# Tuning a nanobody against a TonB C-terminal domain protein

The target is a TonB C-terminal domain-containing protein, possibly just one domain of it: MHLIDRIQPNYPPIARAVGVQGQVILRAIISRQGTIANLQVVSGHPMLVKAAVDAVKQWRYRPYVLNGQPVEVETQITVNFLLSGG

The starting binder is a nanobody: QVQLQESGGGLVQPGGSLRLSCAASGDFSSIKLVGWYRQAPGHQRELVAVKLTTGFTHYTESVKGRFTISRDNARKMVYLQMNSLKPEDTAVYYCNASPYDDGGDEDDEDNYWGQGTQVTVSS

The two are predicted to dock like this:
């Protein structure tokens, strides 16, 4: 999958303050136009989920082409939240 | 909209206990995160405790085992039970509430605060 625009999620200030880290796993459909559709949360800490969703819904991919035609693709997206030095 | 009002502060001797109350008015059912902060003279406001409706709780290290945050939805109340109080706990305590599990953005008008209640621990 060729990601064209990747908006980095903002680390939620309270999640940083309490030391919450981890992965948010999302499932999405990449539309024929390369936009995110049908974005669903598979897993993630409650303090991190909204930041991941808000960022990923703005992501754009190069349209996937099969036999000369753009097609929808279902994909899993992993967003990592890691505190530096902590 | 939610409005918050703290009560229950006061003067207490070291080793004593206080229960802070935070009365909410408005749409408390929409609130997903509640918390308590404190600010001592000459210090920045610091997080004391936070609780999510999901059950997640966090306490700052200096109060673990001594303080307990709780929430009563029927009465629209947030509490902070403070046991084994120390002079270092002296501060103004603020109730905080957010409709978001992550507390929202700091500029979010839906990040609600009370006016504060003074706790003084002195012999």
């Amino acid at each position: 999958m060729h990601l064209i625009d990747r908006i980095q999620p903002n680390y939620p200030p309270i999640a940083r303050a309490v030391g919450v880290q981890g992965q948010v796993i999302l499932r999405a459909i990449i539309s024929r136009q390369g936009t995110i559709a049908n974005l669903q949360v598979v897993s993630g800490h409650p303090m991190l989920v909204k930041a991941a969703v808000d960022a990923v819904k703005q992501w754009r991919y190069r349209p996937y082409v099969l036999n000369g035609q753009p097609v929808e693709v279902e994909t899993q997206i992993t967003v990592n939240f890691l505190l530096s030095g902590g | 909209q939610v409005q918050l009002q703290e009560s229950g502060g006061g003067l207490v001797q070291p080793g004593g206990s206080l229960r802070l109350s935070c009365a909410a008015s408005g749409d408390f059912s929409s609130i997903k995160l509640v918390g308590w902060y404190r600010q001592a003279p000459g210090h920045q406001r610091e997080l004391v405790a936070v609780k999510l409706t999901t059950g997640f709780t966090h306490y700052t290290e200096s109060v673990k085992g001594r303080f307990t945050i709780s929430r009563d939805n029927a009465r629209k109340m947030v509490y902070l039970q403070m046991n084994s109080l120390k002079p270092e706990d002296t501060a103004v305590y603020y109730c905080n509430a957010s409709p978001y599990d992550d507390g929202g953005d700091e500029d979010d008008e839906d990040n609600y605060w009370g006016q504060g209640t003074q706790v003084t621990v002195s012999s």

The site comprises the target's helical residues I14, V18, P46, M47 and K50, plus P12, V20 and H45 in loops. At the start, the binder's CDR1 meets it with L33, CDR2 with V50, L52, T54, F56 and H58, and CDR3 with Y100, D101 and D102. Numbering is sequential along each chain rather than by an antibody scheme.

All structures here are computed, so read every effect on binding as a prediction, not a measurement. Each variant is built on the best design so far and compared with it.

## 1. What happens to affinity when V50L + D102L is introduced?

Predicted affinity falls sharply. Originally, the binder's V50 rests against the target's I14 and M47, and its D102 against P12 and M47. With leucine at both positions, no reliable binding pose emerges. A greasier side chain evidently need not suit a greasy patch, though either swap could be responsible.

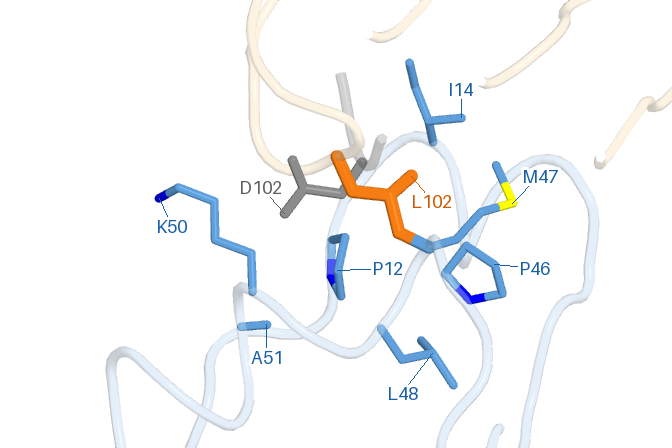
D102L near the target's P12, M47 and K50, with the old side chain gray, the new one orange and target residues blue. Throughout, dashed lines are the polar contacts of just the one model drawn; some don't hold up in repeat predictions, and the text doesn't count them.

## 2. Does the L33W + H58M variant hold onto the target as well as before?

No, it is predicted to hold on far less well. The binder's L33 had covered the target's I14, and H58 had leaned on V18, but the variant cannot be placed with confidence. Tryptophan may crowd I14, or flexible methionine may be a poor substitute for a flat ring.

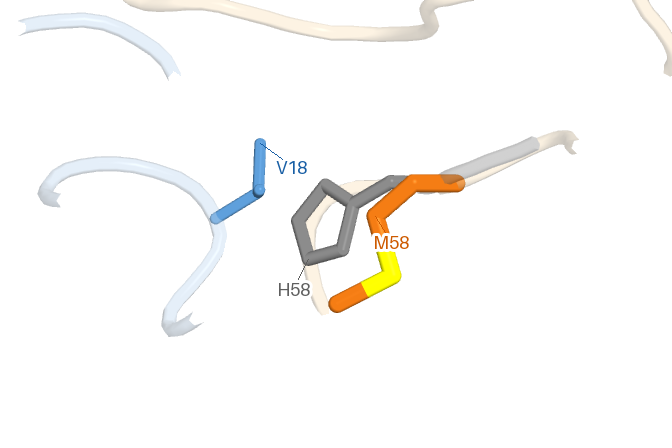
H58M beside the target's V18, overlaid on the earlier pose.

## 3. Is L33A + G103S a neutral change for binding?

No, it is predicted to be strongly detrimental, and the pose becomes uncertain. Alanine removes most of the side chain that covered the target's I14. Serine replaces a CDR3 glycine that only grazed I14 but may let the loop bend. The two effects cannot be separated here.

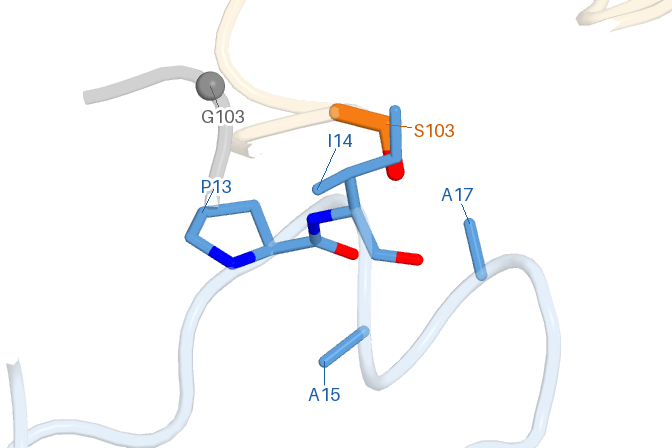
G103S near the target's P13, I14 and A17, overlaid on the earlier pose.

## 4. How does affinity respond to D101V?

Computed affinity drops steeply. The binder's D101 lies against the target's P46, and with valine there is no trustworthy pose. A nonpolar group looks like a natural partner for proline, but valine branches right next to the backbone, which may crowd this spot or strain CDR3.

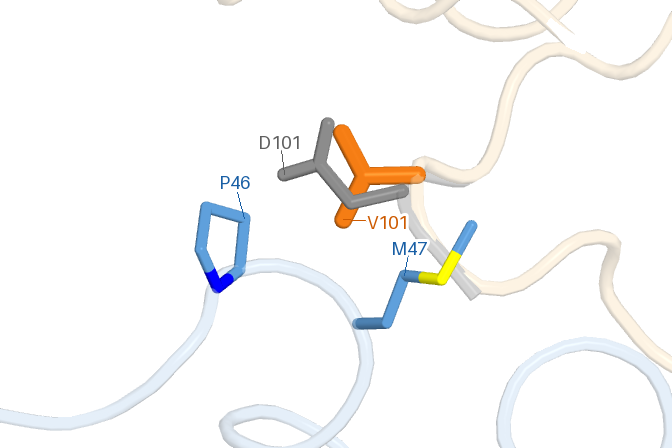
D101V beside the target's P46 and M47.

## 5. Does the D101A variant keep its grip?

Yes, and its predicted grip is better, so D101A is carried forward. Alanine touches the target's P46 just as aspartate did. The likely benefit is that a charge no longer sits against a nonpolar ring, and a lone methyl group achieves this without valine's branching.

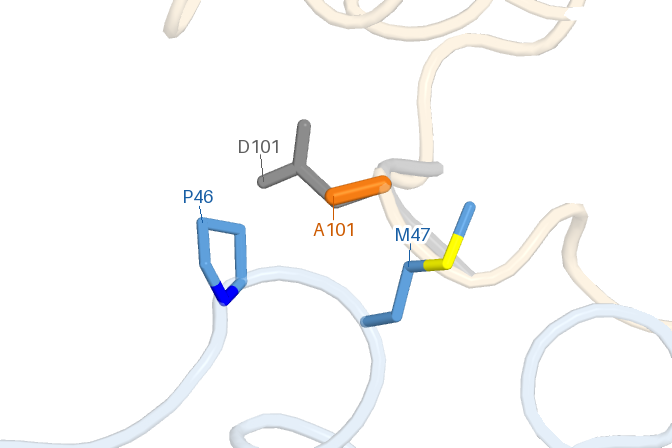
D101A beside the target's P46 and M47.

## 6. Is H58W neutral as far as binding goes?

No, it is predicted to be beneficial, and it joins the best design so far. Like histidine, tryptophan lies against the target's V18, but it also forms a hydrogen bond to that residue's backbone. The broad ring and its NH donor seem to outweigh the loss of contact between the binder's V50 and the target's I14.

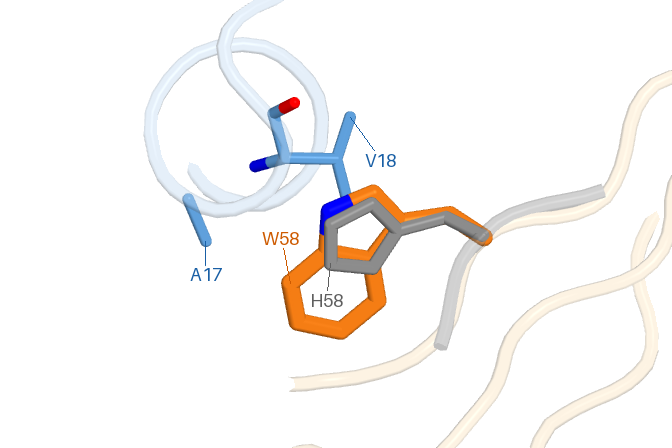
H58W next to the target's A17 and V18.

## 7. What does G103I do to affinity?

Predicted affinity falls a long way. The binder's G103 only brushes the target's I14, and isoleucine leaves the complex without a dependable pose. So faint a contact cannot explain the loss. Perhaps CDR3 needs glycine's flexibility here, or has no room for a side chain.

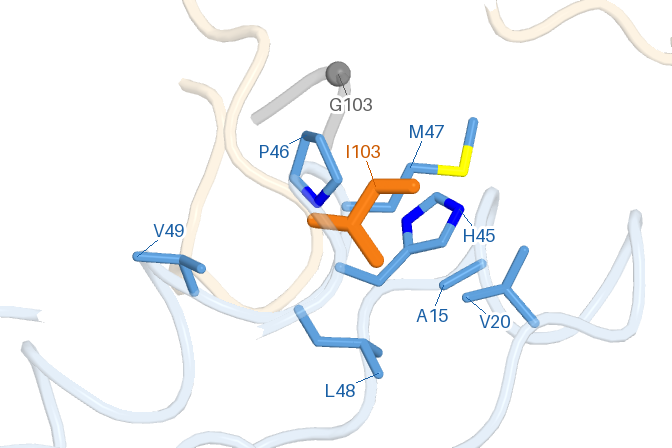
G103I with the target's V20, H45, P46 and M47, overlaid on the earlier pose.

## 8. Does the D102I + G103L variant hold on as well as before?

No, its modelled hold is much weaker, with no convincing pose. The binder gives up both the aspartate that meets the target's P12 and M47 and the glycine near I14. Each replacement of G103 has now accompanied a large loss, so D102I cannot be judged separately.

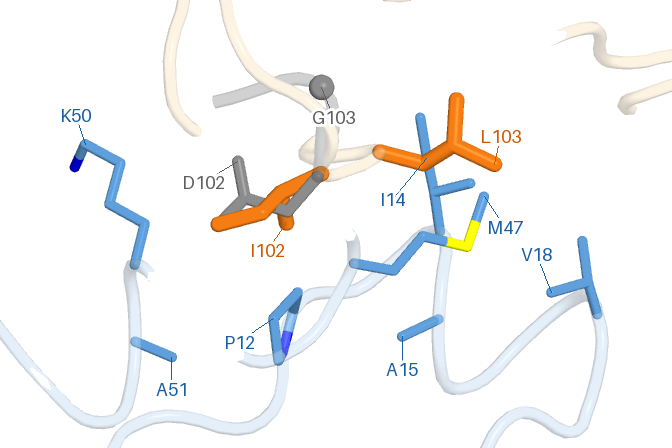
D102I + G103L near the target's P12, I14 and M47, overlaid on the earlier pose.

## 9. Is L33N a neutral swap?

No, it is detrimental to predicted binding. Leucine in CDR1 sits against the target's I14, whereas asparagine merely skims I14 and M47. The two side chains are similar in size, which suggests that this patch wants a nonpolar partner.

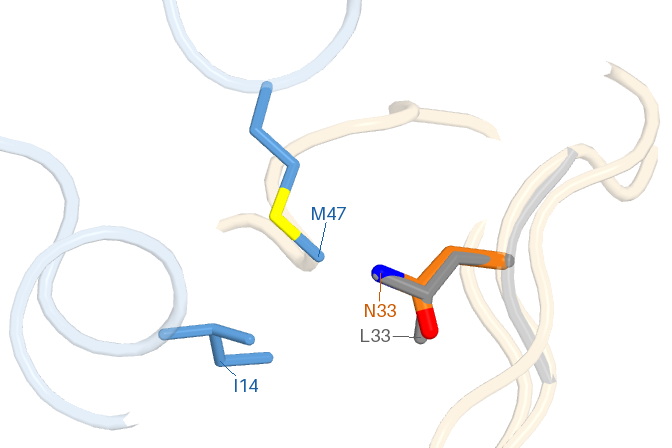
L33N facing the target's I14 and M47.

## 10. What happens to affinity with W58H + A101E?

Computed affinity falls. The binder's H58 still touches the target's V18 but lacks the backbone hydrogen bond, while E101 keeps the contact with P46 and puts a charge back beside it. Undoing the earlier tryptophan gain probably accounts for some of the drop, and glutamate's share is unknown.

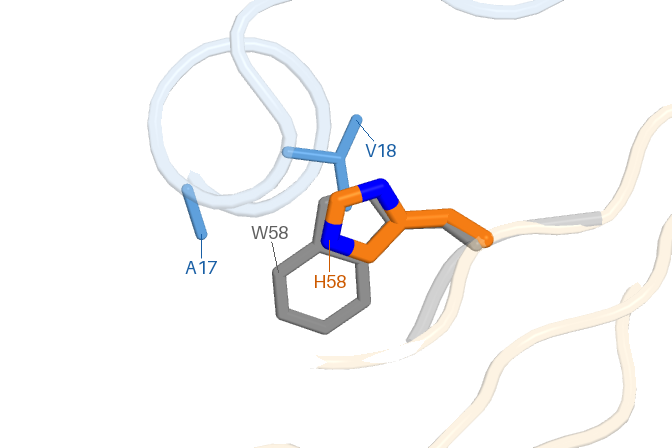
W58H next to the target's A17 and V18.

## 11. Does the L33F + T54D variant hold the target as firmly?

Yes, and it is predicted to hold more firmly, so both swaps stay. The binder's F33 reaches the target's M47 as well as I14, and D54 meets P46 as threonine did. Elsewhere, the binder's F56 loses touch with the target's V18. Wider nonpolar coverage by phenylalanine is a plausible reason for the gain, but neither swap is tested alone.

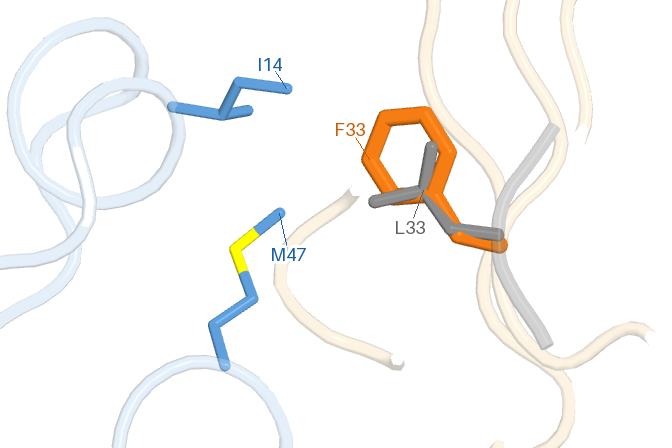
L33F facing the target's I14 and M47.

## 12. Is F56W + D102Y neutral for binding?

Yes, it is predicted to be about neutral, and neither swap is adopted here. The binder's W56 keeps phenylalanine's contacts with the target's V20 and H45, reaches M47 and hydrogen-bonds to H45. Y102 retains P12 and M47 and adds the target's K50, which the binder's Y100 lets go. Gains and losses may cancel, a reminder that new contacts need not mean a better design.

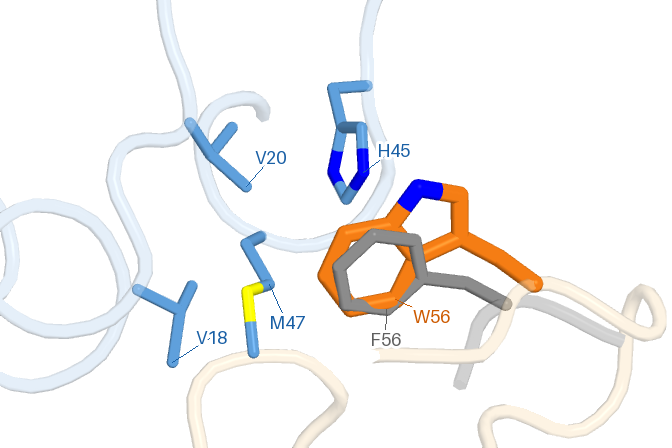
F56W among the target's V18, V20, H45 and M47.

## 13. Where does affinity go with D54F + F56Q?

Predicted affinity falls steeply. In CDR2, D54 had rested on the target's P46, and F56 on V20 and H45. Both replacements only graze P46. Losing the aromatic ring over V20 and H45 is a likely cost, and a ring at position 54 does not make up for it.

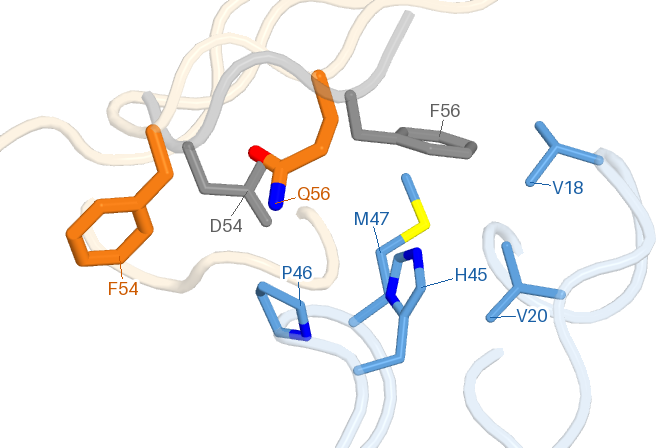
D54F + F56Q near the target's V20, H45 and P46.

## 14. Does the W58I variant hang on as well as before?

No, it is predicted to hang on far less well, and its pose is unreliable. The binder's W58 supplied both a flat face against the target's V18 and a hydrogen bond to its backbone. Isoleucine offers neither, so being hydrophobic appears insufficient here.

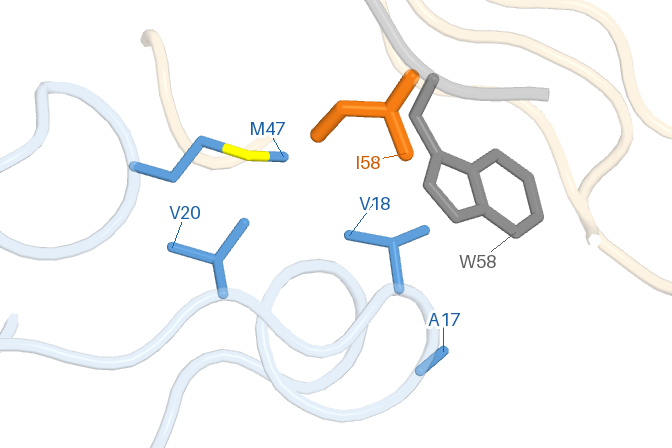
W58I near the target's A17, V18 and V20, overlaid on the earlier pose.

## 15. Is F56W + Y100N a neutral change?

No, it benefits predicted binding, and the pair becomes part of the best design so far. The binder's W56 again adds contact with the target's M47 and a hydrogen bond to H45, while keeping V20. The smaller N100 meets the target's K50 as tyrosine did, and the binder's F33 slips off M47. Tryptophan is an appealing explanation, but it brought no net gain alongside D102Y, so the credit belongs to the pair.

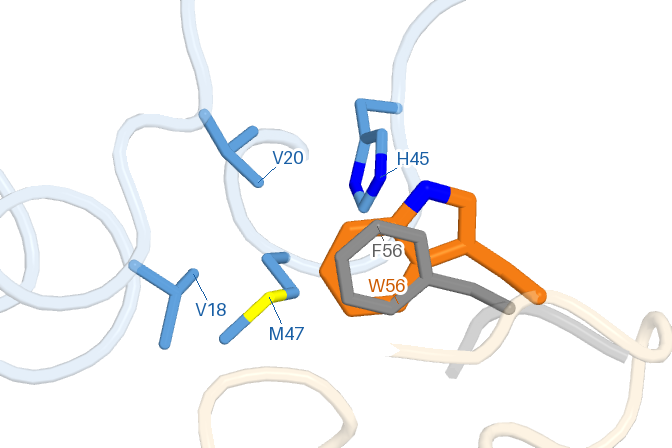
F56W among the target's V18, V20, H45 and M47.

## 16. What happens to affinity when G104L is introduced?

Modelled affinity falls. Glycine and leucine at this CDR3 position both make only glancing contact with the target's I14, so the contacts do not explain the result. Leucine may restrict the loop while gaining nothing to lean on.

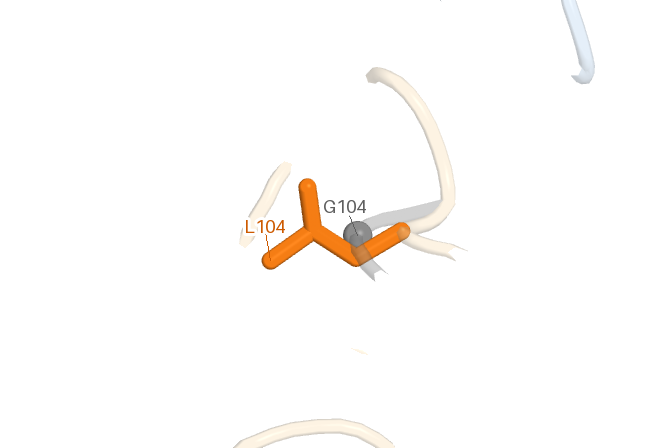
G104L, with no target residue close enough to be drawn.

## 17. Does the A101G variant hold on just as well?

No, it is expected to hold on less well. The binder's A101 sets its methyl group against the target's P46, whereas glycine scarcely reaches P46 or M47. Together with the aspartate and valine results, this suggests that position 101 wants a small nonpolar side chain rather than none.

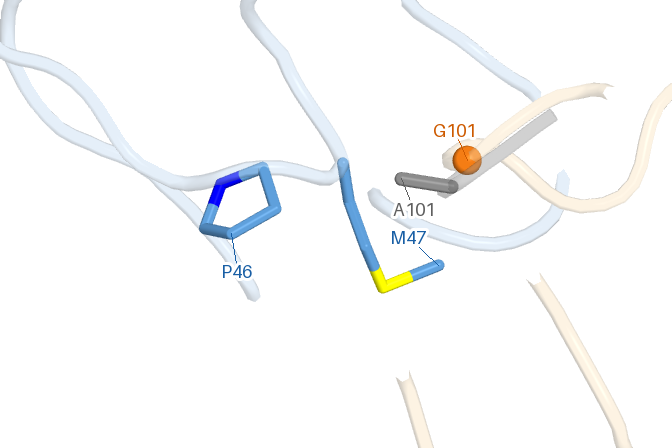
A101G beside the target's P46 and M47.

## 18. Is W56I + G104V neutral as far as binding goes?

No, it is predicted to be very detrimental, and no credible pose remains. Isoleucine removes the binder's ring that covered the target's V20, H45 and M47, along with its hydrogen bond to H45. Valine replaces the glycine near I14, where leucine was already unfavorable. Both swaps may contribute.

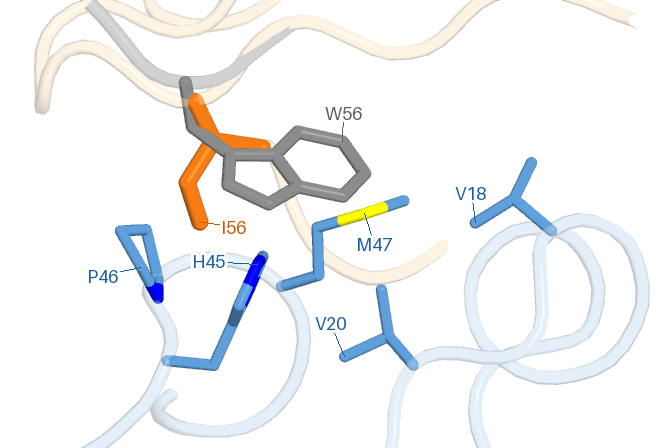
W56I near the target's V20, H45 and M47, overlaid on the earlier pose.

## What this target wants

The best design overall is variant 15, carrying L33F + T54D + F56W + H58W + Y100N + D101A. It is predicted to bind far better than the starting nanobody, and its interface is modelled with confidence.

Its sequence is: QVQLQESGGGLVQPGGSLRLSCAASGDFSSIKFVGWYRQAPGHQRELVAVKLTDGWTWYTESVKGRFTISRDNARKMVYLQMNSLKPEDTAVYYCNASPNADGGDEDDEDNYWGQGTQVTVSS

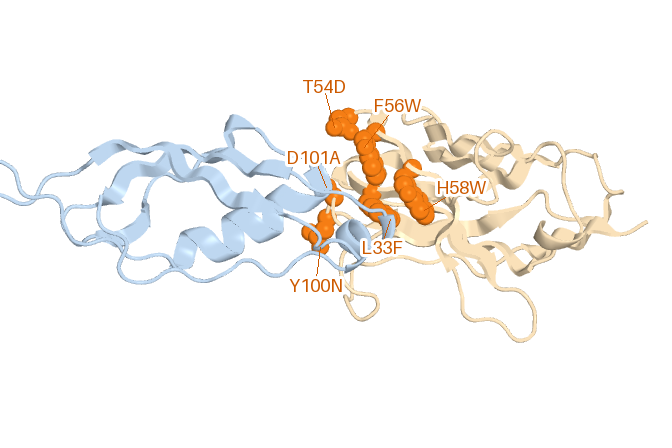
The final complex, with the target pale blue, the binder pale orange and side chains that differ from the start as orange spheres.

The predictions favor covering this largely nonpolar site with aromatic rings that can also donate hydrogen bonds. The binder's W58 lies on the target's V18 and bonds to its backbone, the clearest case because it is tested alone. W56 spans V20, H45 and M47 and bonds to H45. The target's I14 suits a sizeable nonpolar partner, such as the binder's F33, while the binder's L52, never varied, covers P46 and M47.

In CDR3, the predictions favor alanine at position 101, against the target's P46. Compact polar residues serve nearby, with N100 at the target's K50 and D102 at P12 and M47, though neither is shown to be essential. D54 comes along with F33 but is not among the final contacts.

The predictions argue against asparagine at binder position 33, valine or glycine at 101, and giving up the ring at 58 or, less certainly, at 56. They also favor leaving G103 and G104 alone: these glycines hardly touch the target, yet every variant that replaces one is predicted to bind worse.